# Substitutions in a minibinder against a bacterial DUF192 domain-containing protein

The starting design was a 78-residue minibinder that laid three helices against a bacterial DUF192 domain-containing protein. Every structure and binding outcome described here came from computation, and none from measurement.

Target sequence: MRMARAVHLKTGEVFADQVGVATTFYQRTRGLLGRSAVKNGEGLYIPRCKSIHTFFMRFPIDILFLDKDHGVTRMIPCLVPFRIAVGPWPTCSVLELQCGTLGEGRFDMGDTISFLP

Starting design: QSIEEIEKELEEEDEESPDFKKALNKAEDEFQKEMKKIAKLYESGNKKEAKKLAKALEKEMMSVMRKIYKKYGKPYEQ

This is the structural model for those sequences.
Amino acid sequence: MRMARAVHLKTGEVFADQVGVATTFYQRTRGLLGRSAVKNGEGLYIPRCKSIHTFFMRFPIDILFLDKDHGVTRMIPCLVPFRIAVGPWPTCSVLELQCGTLGEGRFDMGDTISFLP
Amino acid sequence: QSIEEIEKELEEEDEESPDFKKALNKAEDEFQKEMKKIAKLYESGNKKEAKKLAKALEKEMMSVMRKIYKKYGKPYEQ
Repeated sequence: MRMARAVHLKTGEVFADQVGVATTFYQRTRGLLGRSAVKNGEGLYIPRCKSIHTFFMRFPIDILFLDKDHGVTRMIPCLVPFRIAVGPWPTCSVLELQCGTLGEGRFDMGDTISFLP
Repeated sequence: QSIEEIEKELEEEDEESPDFKKALNKAEDEFQKEMKKIAKLYESGNKKEAKKLAKALEKEMMSVMRKIYKKYGKPYEQ
């Protein structure tokens, strides 16, 4: 799986340094399913995705919904298992993160996420 | 391959294959409706039945999505 570092553009902070990029059918369909945990700094970026579910997850996750320019369209801190979440227009991608990564007030709506190798 | 290159390739795929994108969207909408029903069942305390239905839906989703990818000549997961 290809990996990237996620940067909060406004602050320059690398808030997740082991972000997988879901490109294959299986990676995109499964997401983080089957994992026992999402470790600190881990995440999954799912391009061409407007919704996710947490069925069979064993732990909560943080979610950023992003538009075409990687601007935040919705934030969901610590989404519990067995839920579905849908990004509002103009969402076109999703970034799944360890629960707690978003924190309180670390991100604002419309903030840009930058991805580095 | 950068994320920007990956995203550009997906956009080009969507522009070249509008029927594929439409089929994916339709399938995803149908799965979203079923997932919402299962989530409500889980929340109401019927967790064992909800887990059973979710497992069945996961298998159906994989099958339907694989058929769509194959129908339009798109690579699907090994």

On the binder's first helix, I3 rested against target V21, Y45 and F115, E7 hydrogen-bonded to target Y45 and H70, and E13 and D14 formed salt bridges with target R48. The second and third helices covered a largely aromatic patch comprising target H53, F55, F56, F82 and I84. Binder M62, M65, Y69 and Y76 gathered around target F25. Each step was built on and compared with the parent sequence, the best design up to that point.

## Step 1: A54I and E58Y

A54I and E58Y, both in helix 3, left predicted binding about the same, and the parent sequence was kept. I54 retained alanine's contacts with target F55 and F56 and also reached F82. Y58 exchanged a salt bridge with target R30 for contact with F56. However, binder I38 lost target F55 and binder K55 lost target F56, so the larger side chains may simply have redistributed the packing.

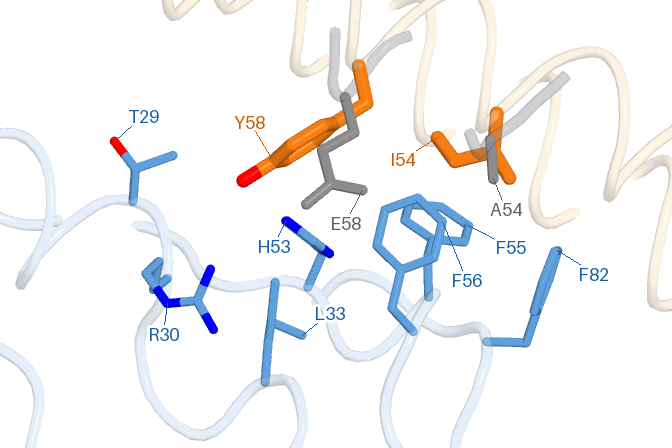
A54I and E58Y near target R30, F55, F56 and F82, with old side chains in gray, new ones in orange and target residues in blue. These views use one predicted model apiece and draw its polar contacts as dashes; the discussion ignores those that don't recur across predictions.

## Step 2: E11R

With E11R in helix 1, the modelled interface was essentially unchanged, and the substitution was not adopted. The glutamate had only grazed target K68, and the arginine found no lasting partner. A hydrogen bond appeared elsewhere, between binder Y69 and target R28, without evident benefit. Tolerance of a charge reversal suggested that position 11 was peripheral.

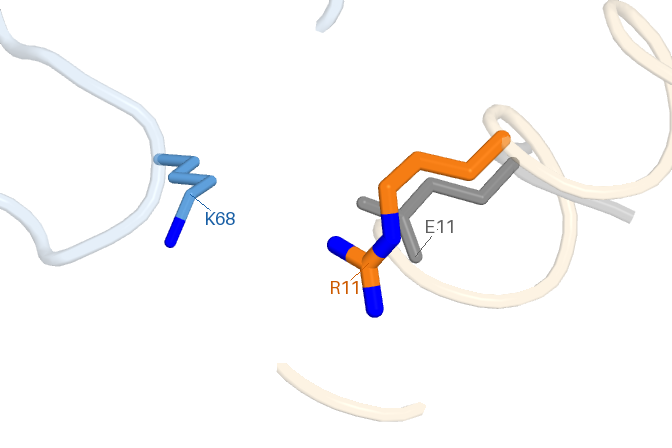
E11R beside target K68.

## Step 3: E11Q, K51Y and M62P

The combination of E11Q, K51Y and M62P was predicted to impair binding and was discarded. Q11 had no persistent target contact, and Y51 lay against target F56 where the lysine had met F82. M62 had covered target F25, Y26 and T29, whereas proline only brushed F25. Binder Q32 gained target S51, while binder A39 lost target F55. Proline, short and disruptive within a helix, was a plausible cause, though it was not tested alone.

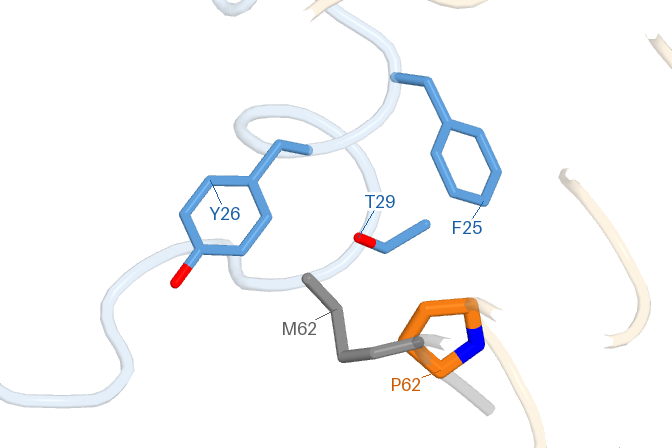
M62P with target F25, Y26 and T29.

## Step 4: E77D

E77D, in the C-terminal loop, made no appreciable difference to predicted binding, so the parent sequence stood. The shorter side chain kept the negative charge and gave up only a marginal contact with target Y26.

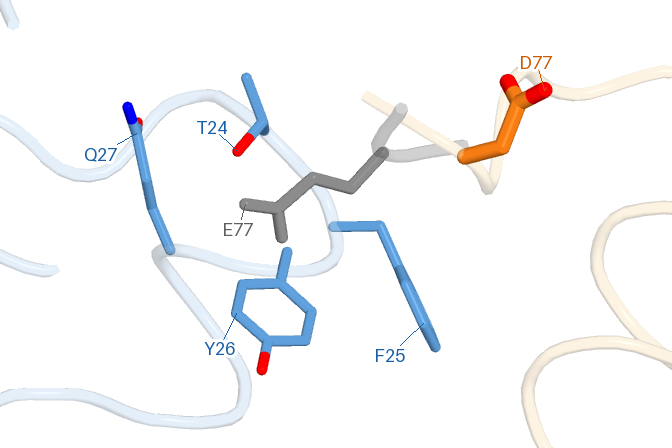
E77D near target T24, F25, Y26 and Q27.

## Step 5: A54F and Y76F

When A54F and Y76F were introduced, the modelled interface deteriorated, and neither was retained. F54 added target H53 to its contacts with F55 and F56, and F76 stayed against target F25 as the tyrosine had. Binder K51 gained target F56, but binder M62 lost target Y26. These contacts did not clearly explain the decline. A rigid ring may have crowded position 54, or the hydroxyl at position 76 may have mattered.

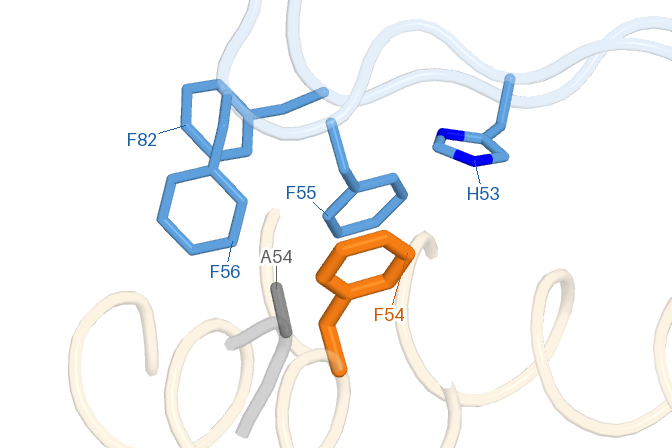
A54F among target H53, F55, F56 and F82.

## Step 6: F20W and E58L

F20W together with E58L was predicted to improve binding, and this variant became the parent sequence. In helix 2, F20 had made no regular target contact, and W20 only skimmed target R48. L58 gave up the salt bridge with target R30 and settled against H53 and F56, while binder K51 also gained target F56. Leucine probably suited this aromatic surface better than a carboxylate, which is costly to bury. The earlier E58Y variant had brought no gain, so side-chain shape may also have counted, but neither substitution here was isolated.

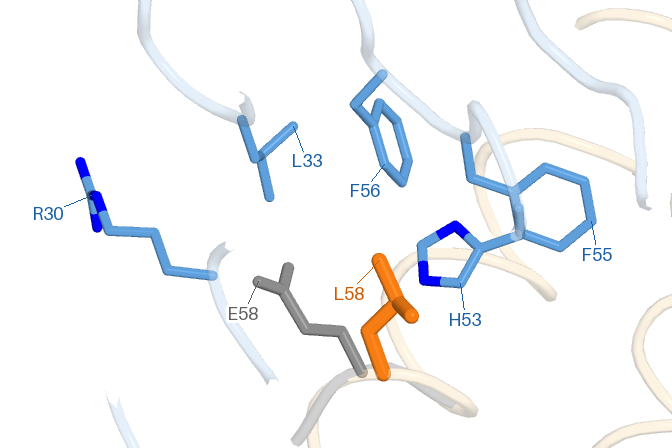
E58L with target R30, H53, F55 and F56.

## Step 7: E7K and D14N

After E7K and D14N, the modelled interface deteriorated sharply, and the pair was rejected. The binder could no longer be placed reliably, so new contacts could not be assigned. Lysine cannot accept hydrogen bonds as E7 could at target Y45 and H70, and asparagine lacks the charge that had paired D14 with target R48. Weakening both polar attachments of helix 1 at once was the likely cause.

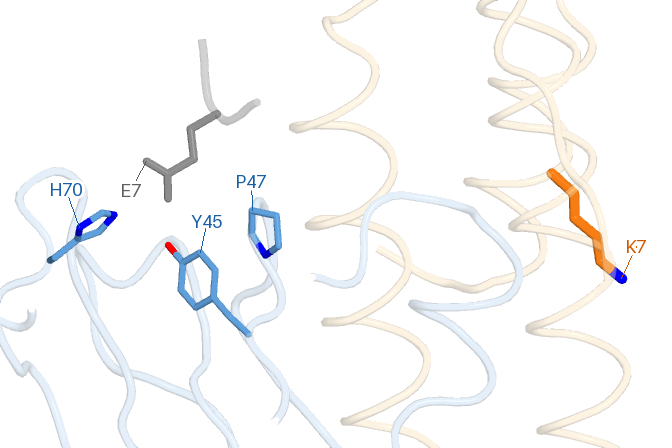
E7K near target Y45, P47 and H70, with the variant superimposed on the earlier design's pose.

## Step 8: E7R

E7R alone was predicted to impair binding and was not carried forward. The arginine abandoned target Y45 and H70, instead lying against target K68 and hydrogen-bonding to its backbone. Neither this nor added packing between binder D14 and target R48 compensated. As a single substitution, it gave direct evidence that the model preferred glutamate here, probably for its hydrogen bonds.

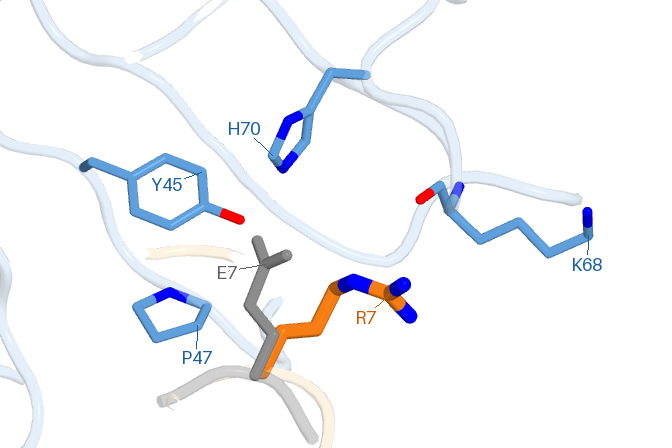
E7R with target Y45, P47, K68 and H70.

## Step 9: M35A and P75K

With M35A and P75K, the modelled interface deteriorated, and the parent sequence remained in place. M35 had extended from helix 2 across target H53, F55 and I84, but alanine reached only F55. K75 lost the proline's faint contact with target F25, and the binder adopted a different pose. Removing a large nonpolar side chain from the central patch could account for this, although a more flexible loop may have contributed.

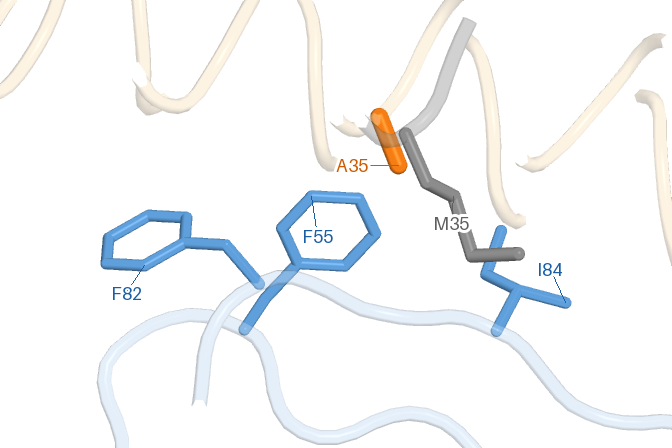
M35A near target F55, F82 and I84, with the old binder superimposed on the new pose.

## Step 10: E7S, Y42F and Y76S

E7S, Y42F and Y76S were together predicted to impair binding severely and were dropped. S7, apparently too short to reproduce the glutamate's hydrogen bonds, only grazed target Y45 and P47. F42 preserved the contact with target F82. Both S76 and binder M62 lost target F25, while binder D14 gained packing against target R48. Damage at both ends of the interface may explain the size of the decline.

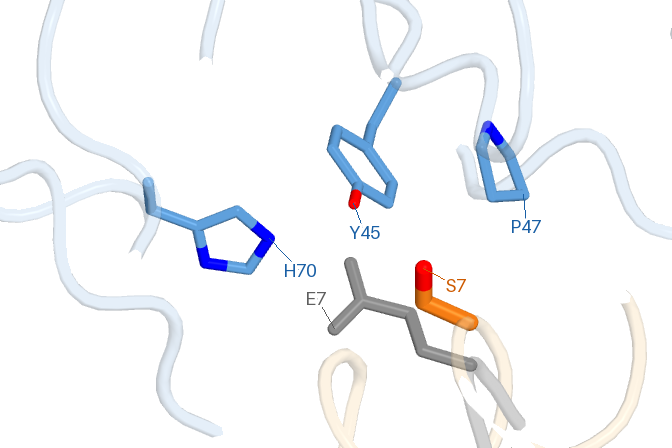
E7S with target Y45, P47 and H70.

## Step 11: Q1I, E7M and Y76F

The modelled interface of the Q1I, E7M and Y76F variant deteriorated relative to the parent sequence, which was kept. I1 replaced a backbone hydrogen bond to target R2 with packing, and F76 remained against target F25. M7 lay along target Y45 and P47 but lost the hydrogen bonds to Y45 and H70. Nonpolar contact seemed a poor replacement for these bonds, although Y76F, also present in step 5, could have shared responsibility.

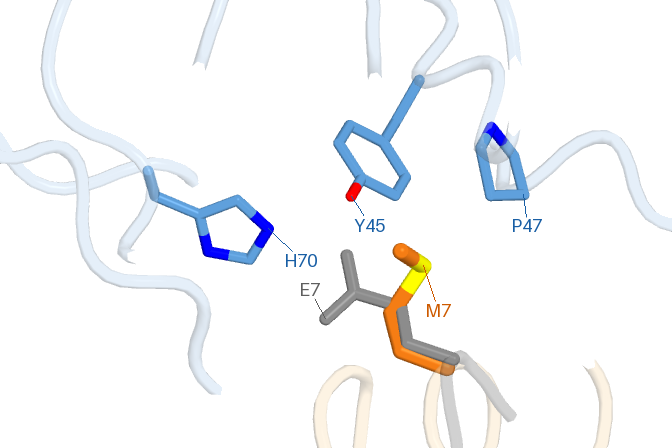
E7M with target Y45, P47 and H70.

## Step 12: I38E, E43Y and L58A

Combining I38E, E43Y and L58A caused the modelled interface to deteriorate greatly, and the variant was set aside. No dependable binding arrangement emerged. Judged from the parent sequence, the substitutions put a charge beside target F55, removed the salt bridge with target R83, and shortened the side chain covering target H53 and F56. Each was potentially costly, and their effects could not be separated.

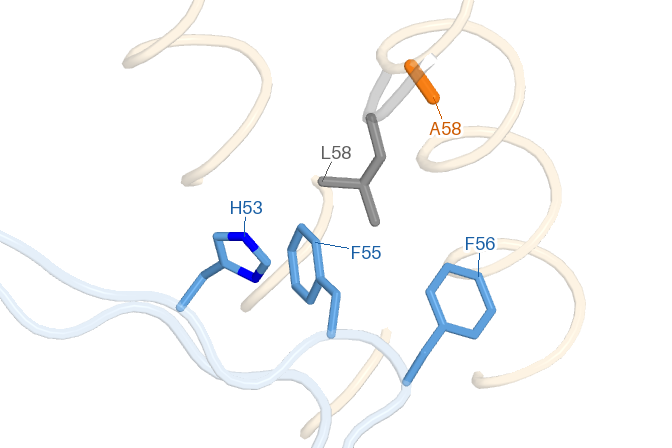
L58A near target H53, F55 and F56, with the variant superimposed on the earlier design's pose.

## Step 13: E77N

On its own, E77N was predicted to improve binding, and it entered the parent sequence. Neither residue at position 77 held a consistent target contact, so the effect appeared indirect. The backbone of neighbouring binder Q78 gained hydrogen bonds to target T24 and the backbone of Y26, although binder M62 lost target T29. Since aspartate had made no difference in step 4, removing the charge may have helped the tail settle.

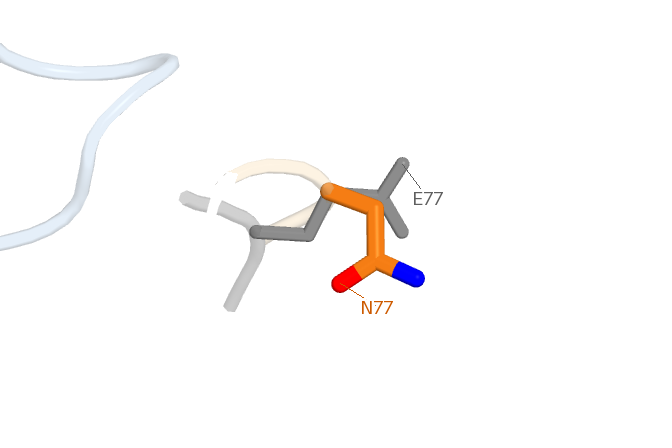
E77N, with no target residue near enough to be drawn.

## Step 14: E13V, Y42E and Y69H

For E13V, Y42E and Y69H, the prediction was a large impairment of binding, and none was kept. The model yielded no trustworthy placement of the binder. Valine could not maintain the salt bridge with target R48, glutamate replaced the ring beside target F82, and histidine offered target F25 a smaller, more polar partner. Simultaneous changes in separate regions prevented attribution to any one.

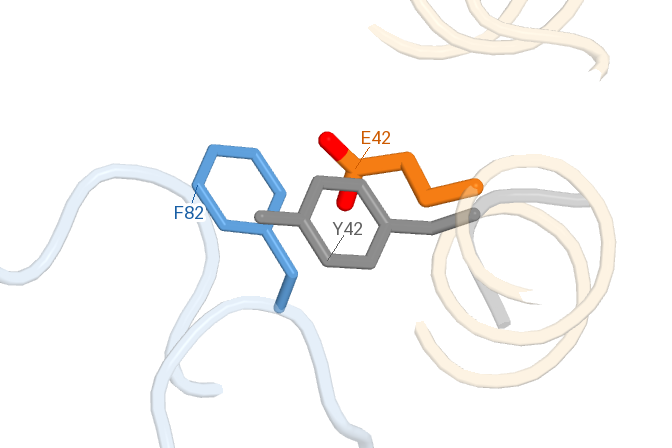
Y42E beside target F82, with the variant superimposed on the earlier design's pose.

## Step 15: A39S

Predicted binding held level with A39S in helix 2, and the parent sequence was retained. Serine preserved the contact with target F55 and added a hydrogen bond to the backbone of target F82. That bond may only have repaid the cost of taking a hydroxyl out of water.

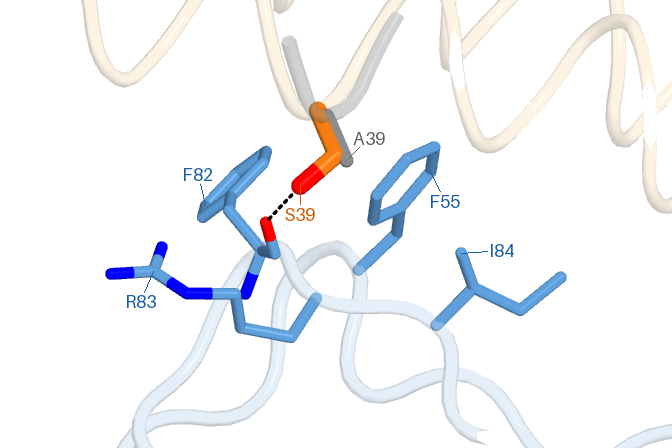
A39S with target F55, F82, R83 and I84.

## Step 16: Q1E, I3V and L24R

With Q1E, I3V and L24R, the modelled interface improved, and all three passed into the parent sequence. E1 lost the backbone hydrogen bond to target R2 and only brushed that residue. V3 kept target Y45 and F115 but no longer reached V21. R24 lay against target R48, which the leucine had scarcely met, bringing like charges together. Binder M62 regained target T29, and binder Q78 lost its bond to target Y26. The contacts did not readily explain the gain, and no substitution could be credited individually.

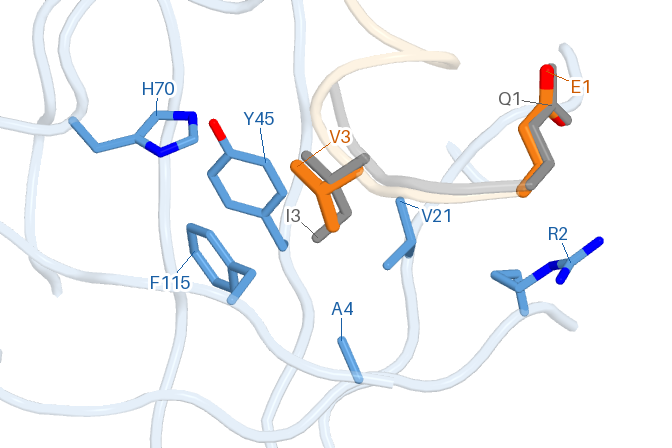
I3V and Q1E near target R2, V21, Y45 and F115.

## Step 17: Q32I and A39S

Q32I paired with A39S neither improved nor impaired predicted binding appreciably, and the parent sequence was left unchanged. I32 kept target V86 and traded I84 for S51. S39 again touched target F55 and bonded to the backbone of F82, and binder D29 gained a salt bridge with target K50. As in step 15, additional polar contacts brought no net benefit.

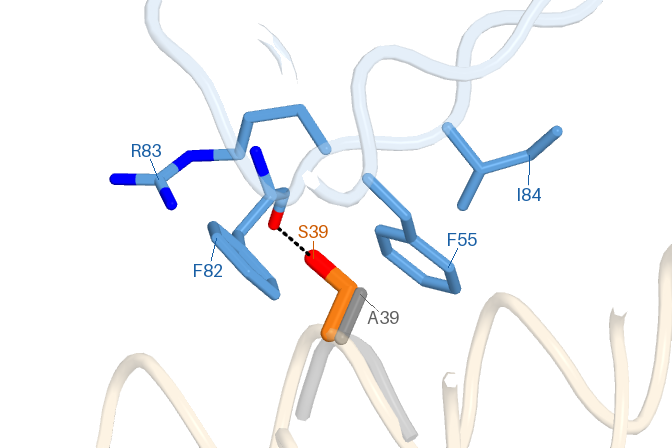
A39S in the double variant, with target F55, F82, R83 and I84.

## The final design

The best design overall came from step 16 and carried Q1E, I3V, F20W, L24R, E58L and E77N. Its interface was modelled with confidence, and its predicted binding was far better than that of the starting design.

Final sequence: ESVEEIEKELEEEDEESPDWKKARNKAEDEFQKEMKKIAKLYESGNKKEAKKLAKALLKEMMSVMRKIYKKYGKPYNQ

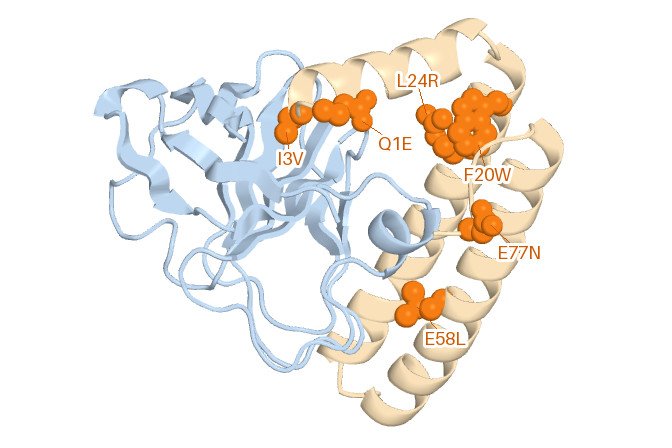
The final complex, with the target in pale blue, the binder in pale orange and side chains that differ from the start as orange spheres.

## What the predictions favored

On helix 1, the predictions favored glutamate at binder position 7, hydrogen-bonded to target Y45 and H70. Every variant replacing it fared worse, although only arginine was tested alone. The best design also kept acidic binder residues 13 and 14 beside target R48 and 43 beside target R83; these were altered only in combinations.

Over target H53, F55, F56, F82 and I84, the favored binder surface was largely nonpolar, with M35, I38, Y42 and L58. Small residues sufficed at binder positions 39 and 54. Around target F25, the predictions favored keeping binder M62, Y69 and Y76, with M65 alongside, followed by an uncharged asparagine at position 77.

The changes to avoid, inferred mostly from combined substitutions, were a positive charge at binder position 7, proline within helix 3, truncation of the large nonpolar side chains, and new charges against the target's aromatic patch. Extra bulk or an extra hydrogen bond did not by itself ensure better predicted binding.